# Mutations in a minibinder against a Methanotrichaceae thioredoxin

The target was a thioredoxin from Methanotrichaceae, a member of a family of small redox proteins. The site comprised two exposed loops, a neighbouring strand and the edges of nearby helices. All structures and outcomes described here were computed, and none was measured in an experiment.

Target sequence: MRSQDERAAFPEVVLTEFYTEACGFCREEAMILEELAEVFARKVEFRRIDAQVEGRLAEEQVVFNVPTLILERDGELVERFNGFVAGERLERAIRDALR

Starting binder, 94 residues in four helices: MSEEEKKRLEAIKKYLEKAREQIKEKMKFFSEEERKEIKERAKEKIKEIAEKYGLDAEALLNGGEEVDYEGLSDNTINNLVWFLAVLEVIEEMQ

Structure prediction before any mutation:
């Protein structure tokens, strides 16, 4: 299907993780996000933002600590997680957002 | 969920969005070092709040475990505690 990339290029649900390289919980979260990215391929856009490199973005989202995950649908906040999030819990939140 | 619970959750969500906007605007007037201080002092206040209300401080600070208080969801409590702690520190430094 020639238009698959166009449909996949506009996911309604976006999950963004703010992290730093020194953050141990962030490394664990990243492995969970890699697994979820395969589960939700083409349905959810996963972003990882280095809060030290993109300090202004982290301040704009009022990132207090890392990891911080922000789940959005159509640009609107669905849920914010301040801290590490277990895979099962994050998967449930994503599935609820996709409903 | 009962209608009373839905109304309470909606009020909390509105409060949290206003708090986030307040923090965002107030943080603009602090230096980078002051913003770091606010975050560190907020962590100390979260430990104090956790002790006072019998909450799990490590879960509030780092996530990973559920925090439940008076029927509120773990994520709602985490957001409330963080935003309130940060706002309190900002007020102390102004």
């Amino acid at each position: 299907m020639r238009s698959q990339d166009e449909r996949a290029a506009f996911p309604e649900v976006v999950l963004t993780e703010f992290y730093t390289e020194a953050c141990g919980f962030c490394r664990e979260e990243a492995m969970i996000l890699e697994e979820l990215a395969e589960v939700f391929a083409r349905k959810v856009e996963f972003r990882r933002i280095d809060a030290q490199v993109e300090g202004r973005l982290a301040e704009e989202q009022v990132v207090f600590n890392v990891p911080t995950l922000i789940l959005e649908r159509d640009g609107e906040l669905v849920e914010r997680f301040n801290g590490f999030v277990a895979g099962e819990r994050l998967e449930r939140a994503i599935r609820d957002a996709l409903r | 969920m009962s209608e009373e619970e839905k109304k309470r959750l909606e009020a909390i969500k509105k409060y949290l969005e206003k708090a986030r906007e307040q923090i965002k605007e107030k943080m603009k007037f602090f230096s980078e070092e002051e913003r770091k201080e606010i975050k560190e002092r907020a962590k100390e206040k979260i430990k104090e709040i956790a002790e006072k209300y019998g909450l799990d401080a490590e879960a509030l600070l780092n996530g990973g475990e559920e925090v439940d208080y008076e029927g509120l969801s773990d994520n709602t409590i985490n957001n409330l505690v963080w935003f309130l702690a940060v706002l309190e520190v900002i007020e102390e430094m102004q």

Each mutant was made from the running best and compared with it. All mutations were in the binder.

## Contacts around the target's loops

The first mutant combined R20T, K24E and D74P. In binder helix 1, R20 had packed against target V62, and K24 had grazed target E60 and V62. The loop residue D74 had formed a salt bridge with target R89. The mutant scored below the starting design, and its placement on the target was uncertain. Proline cannot form that salt bridge and threonine has less reach than arginine, but their effects could not be separated.

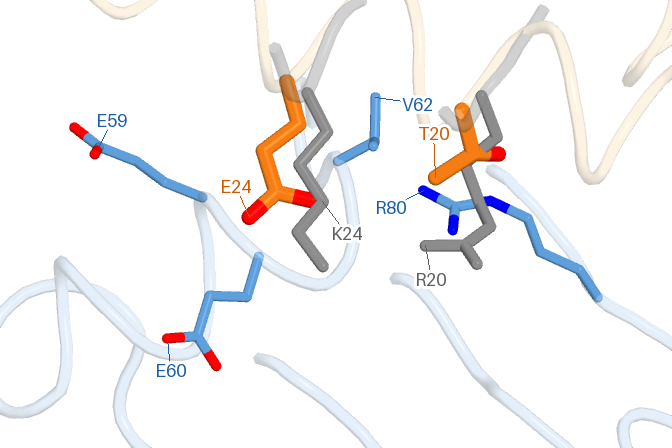
R20T and K24E near target E59, E60, V62 and R80, with old side chains in gray, new ones in orange and target residues in blue. Only one of the repeated predictions is pictured each time, with dashes for its possible hydrogen bonds; a bond that most other predictions lack is treated as absent in the text.

N62V altered a residue in binder helix 3 that had rested on target F25 and shared a backbone hydrogen bond with target F84. This mutant also scored below the starting design, with no reliable binding arrangement. Valine branches close to the main chain and may have disturbed the geometry needed for that bond.

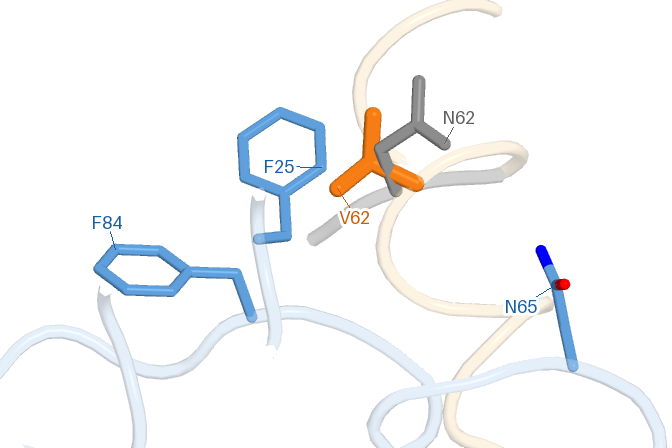
N62V beside target F25, N65 and F84.

K39E reversed a charge in binder helix 2, where the lysine had packed on target F64 and hydrogen-bonded to the backbone of target V63. The mutant scored about level with the starting design and was not kept. Glutamate retained the packing without the bond, suggesting that neither the bond nor the positive charge contributed much.

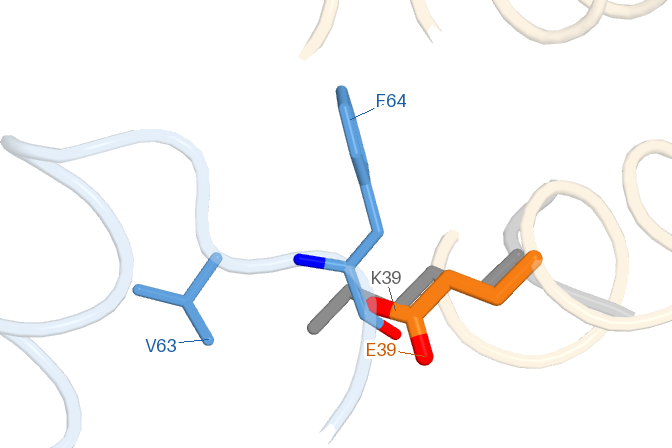
K39E beside target V63 and F64.

R20F, K43R and N78Y came together. Binder R20 had contacted target V62, K43 in helix 2 had brushed target N65, and N78 in helix 4 had hydrogen-bonded to target N82. Again the result was essentially a tie, and the starting design stayed. F20 covered target Q61 and V62, while R43 remained marginal. Y78 only skimmed target N82, and binder K39 lost its bond to target V63, so gains and losses may have cancelled.

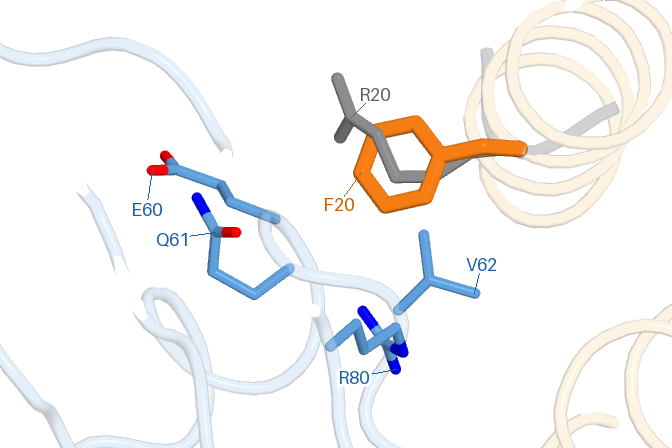
R20F among target E60, Q61, V62 and R80.

K39D was paired with N79Y. Besides the lysine's contacts with target V63 and F64, this affected binder N79 in helix 4, which had hydrogen-bonded to target N82 and the backbone of target R80. The pair scored far below the running best and yielded no dependable complex. Since glutamate had been tolerated at binder position 39, the bulky tyrosine was the likelier cause, although neither mutation was tested alone.

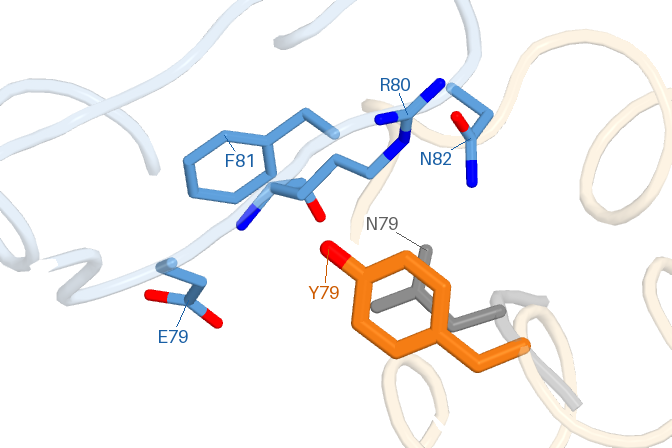
N79Y facing target E79, R80, F81 and N82.

The next mutant carried K39S, K43Q and N62H. Binder K39 had engaged target V63 and F64, K43 had lain at the edge of target N65, and N62 had met target F25 and F84. It scored above the starting design and became the running best. S39 packed on target F64 and hydrogen-bonded to its backbone, H62 preserved the asparagine's contacts, and Q43 had no lasting contact. The serine's bond was a plausible source of the gain, but this mutant could not isolate it.

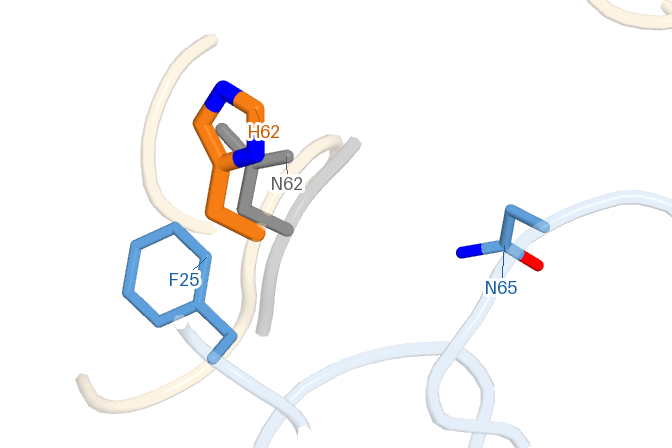
N62H near target F25 and N65.

## Helix 4 and the target strand

N75D replaced an amide in binder helix 4 that had hydrogen-bonded to the backbone of target R80 and packed on target F81. This single mutation scored far below the running best, leaving the binder without a credible position. Aspartate has nearly the same shape but cannot donate a side-chain hydrogen bond, and its charge was probably unwelcome near target E79.

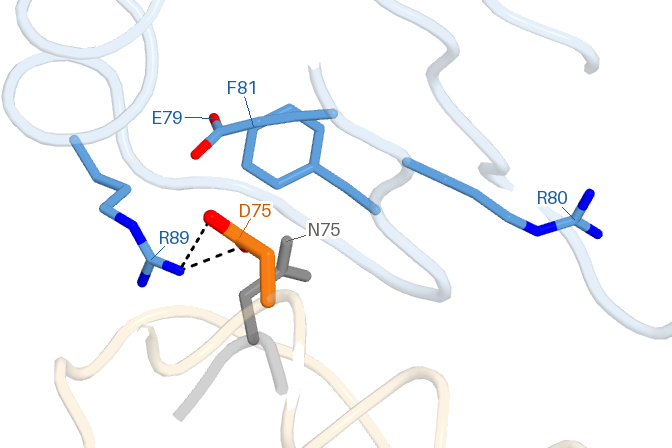
N75D beside target E79, R80, F81 and R89.

L9F, S39K and N75Q were introduced together. Binder L9 in helix 1 had been off the interface, whereas S39 and N75 had bonded to the backbone at target F64 and R80, respectively. The combination scored below the running best. F9 stayed clear of the target, K39 packed on target F64, and Q75 lay against target E79 and F81. The backbone bonds were gone, suggesting that the longer side chains put their polar groups out of register.

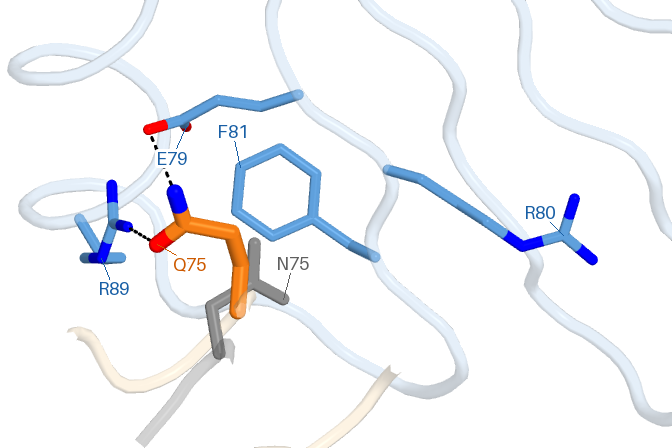
N75Q beside target E79, R80, F81 and R89.

F83D exchanged an aromatic ring in binder helix 4, previously packed against target R80, for a small acid. The mutant scored above the running best and replaced it. D83 made no persistent target contact, and binder N79 lost its bond to target N82, so the contacts did not explain the gain. A longer-range attraction to the arginine was possible.

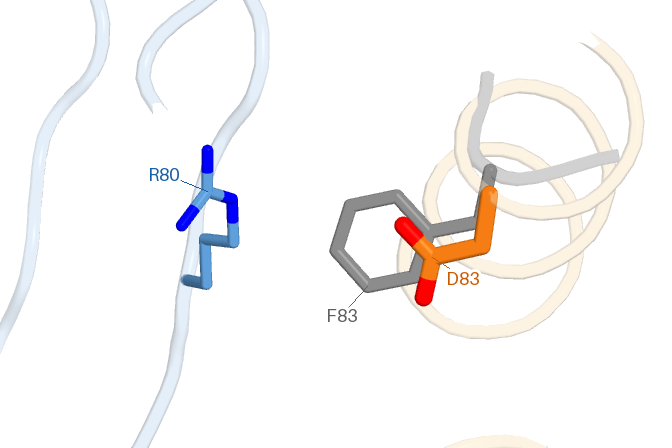
F83D near target R80.

## The interface rim and nearby positions

A11E and A57P, at non-contacting positions in binder helices 1 and 3, accompanied S39K, which replaced the serine bonded to target F64. This mutant scored below the running best. E11 and P57 stayed off the target, and K39 packed on target F64 without the bond. Binder I38 lost contact with that ring, although binder R20, N79 and W82 gained contacts with target R80, N82 and F64, respectively. The missing serine bond or a proline-distorted helix could have outweighed those gains.

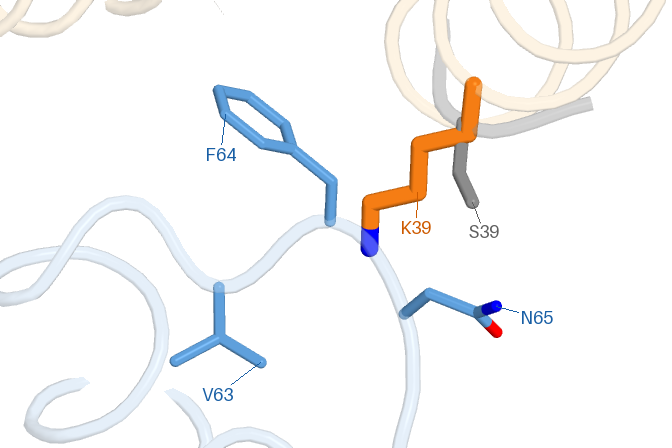
S39K near target V63, F64 and N65.

E5Q, R20F and F29K all fell in binder helix 1. Only R20 had touched the target, packing on V62 with its positive charge close to target R80. The mutant scored above the running best and was carried forward. F20 packed on target V62 and R80, while Q5 and K29 made no stable contact. Binder N79 regained its bond to target N82, but some packing by binder I23, I38 and N75 was lost. Relief of charge repulsion may have helped, though R20F had earlier been part of a tie and was never tested alone.

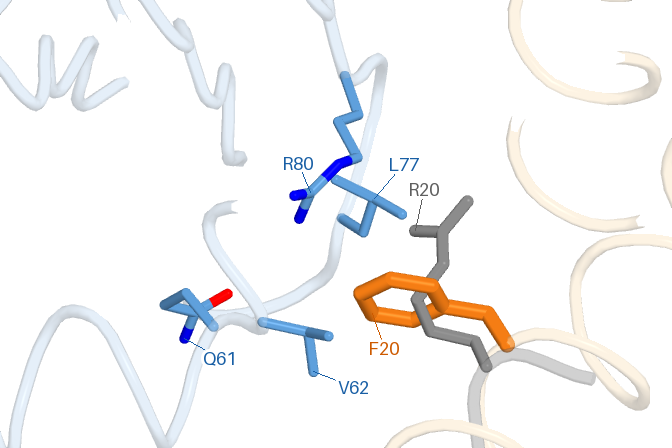
R20F among target Q61, V62, L77 and R80.

Another mutant combined L61F, E66K and N75D. The backbone of L61 in binder helix 3 had bonded to target N65, and the loop residue E66 had paired with target R89 while lying near the like-charged target E79. Binder N75 had contacted target E79, R80 and F81. The mutant scored far below the running best, and no trustworthy complex emerged. N75D had done the same alone, so the effects of the larger residue at 61 and the reversed charge at 66 remained unknown.

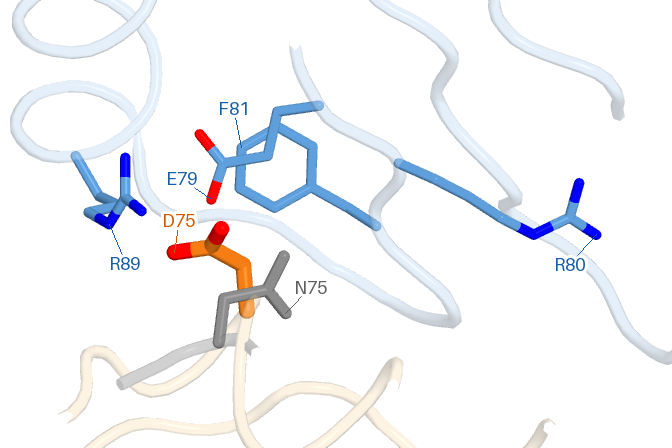
N75D facing target E79, R80, F81 and R89.

Y15Q in binder helix 1 and E65K in the loop after helix 3 changed residues with no regular target contact. Together they scored above the running best, and both were retained. Neither new side chain engaged the target, and binder F20 lost its packing on target R80. The contacts offered no explanation for the gain.

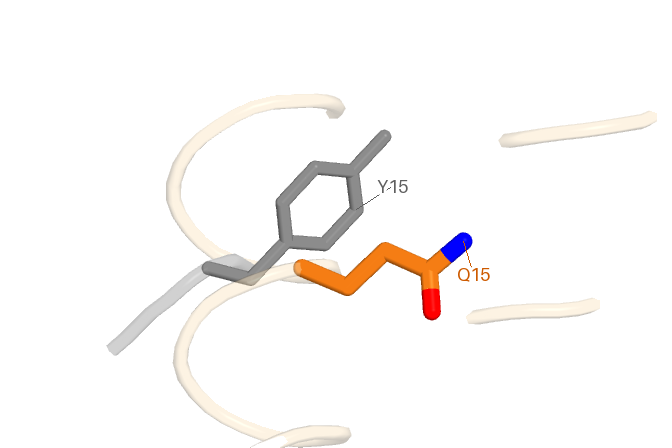
Y15Q, with no target residue close enough to be drawn.

## Backbone contacts at target F64 and F84

S39K was then tested alone, replacing the serine that had packed on target F64 and bonded to its backbone. It scored far below the running best. K39 still touched the ring, but the bond disappeared and the binder shifted. Binder I23 left target F64, and binder H62 left target F25 and F84. Binder F20 picked up target Q61 and L77, and binder K13 approached the like-charged target R89. The short serine apparently helped to hold this version of the binder in place.

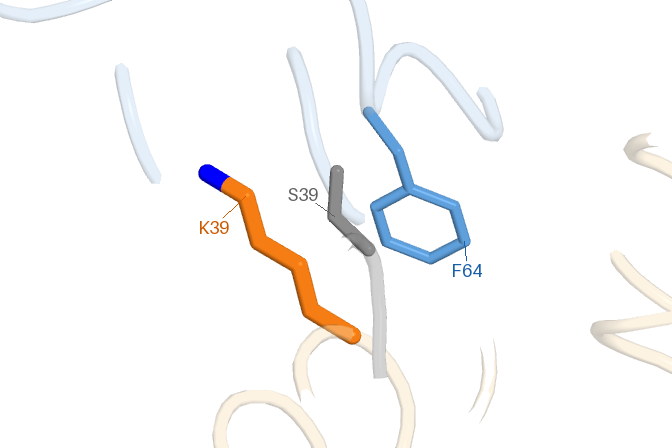
S39K beside target F64.

S39K was also combined with G64A and E91K. Binder S39 had bonded to target F64, the loop residue G64 had shared a backbone hydrogen bond with target F84, and E91 in helix 4 had been off the interface. This mutant, too, scored far below the running best. K39 kept only its packing, A64 merely grazed target F25 and F84, and K91 made no contact. Binder R35 also left target E59. The lost backbone bonds probably accounted for much of the drop.

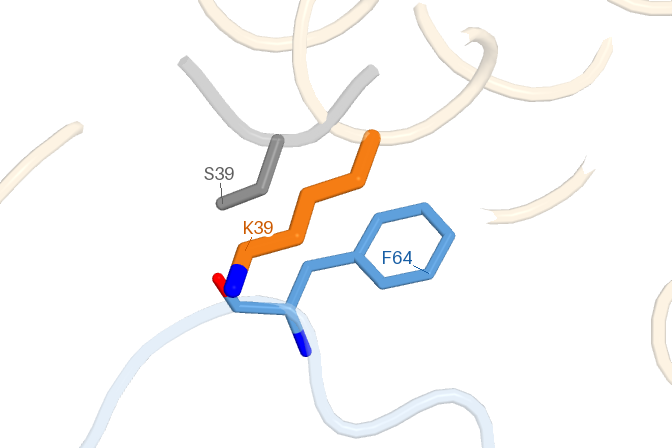
S39K next to target F64.

G64A by itself added a methyl group to the binder glycine whose backbone had bonded to target F84. The mutant scored far below the running best. The bond was lost, and A64 was left in only faint contact with target F84. The loop probably needed either a conformation accessible to glycine or the close approach allowed by having no side chain.

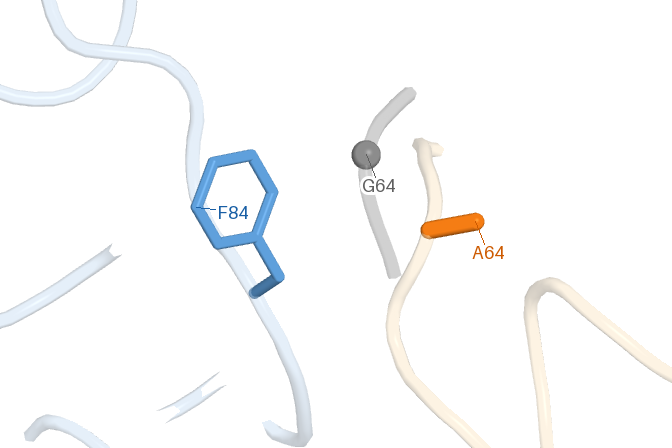
G64A beside target F84.

## The overall interface

The best design carried E5Q, Y15Q, R20F, F29K, K39S, K43Q, N62H, E65K and F83D. It scored far above the starting design, and its interface was predicted with confidence.

Final sequence: MSEEQKKRLEAIKKQLEKAFEQIKEKMKKFSEEERKEISERAQEKIKEIAEKYGLDAEALLHGGKEVDYEGLSDNTINNLVWDLAVLEVIEEMQ

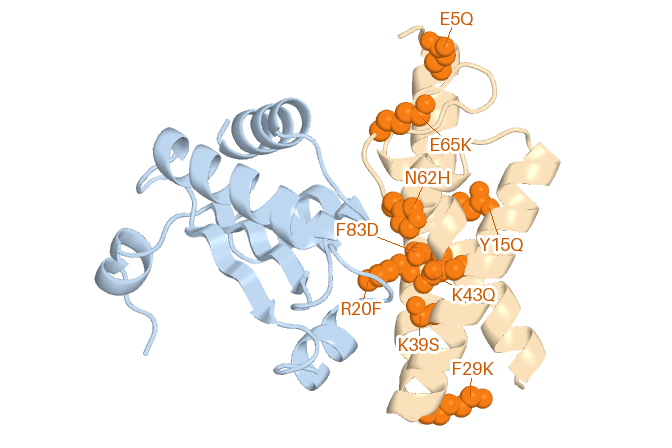
The final complex, with the target in pale blue, the binder in pale orange and side chains that differ from the start as orange spheres.

The predictions favored a binder that surrounded target F64 with nonpolar side chains and made close hydrogen bonds to the target's backbone. Binder I23, M27, W82 and V86 supplied the packing around that ring, although they were never varied. Binder F20 covered target V62, and binder H62 rested on target F25 while its backbone bonded to target F84. Binder R35 packed on target E59, and binder E66 paired with target R89.

Single mutations gave the clearest preferences: serine at binder position 39 for the backbone of target F64, glycine at 64 for the backbone of target F84, and asparagine at 75 for the strand around target R80. Asparagine at binder 79 bonded to the same strand, though the evidence for it was less direct. At binder 83, aspartate was favored over phenylalanine despite making no steady contact. The predictions argued against lysine at 39 once the rest of the interface had developed, valine at 62, even a methyl group at 64, an acid at 75 and, more tentatively, a bulky ring at 79.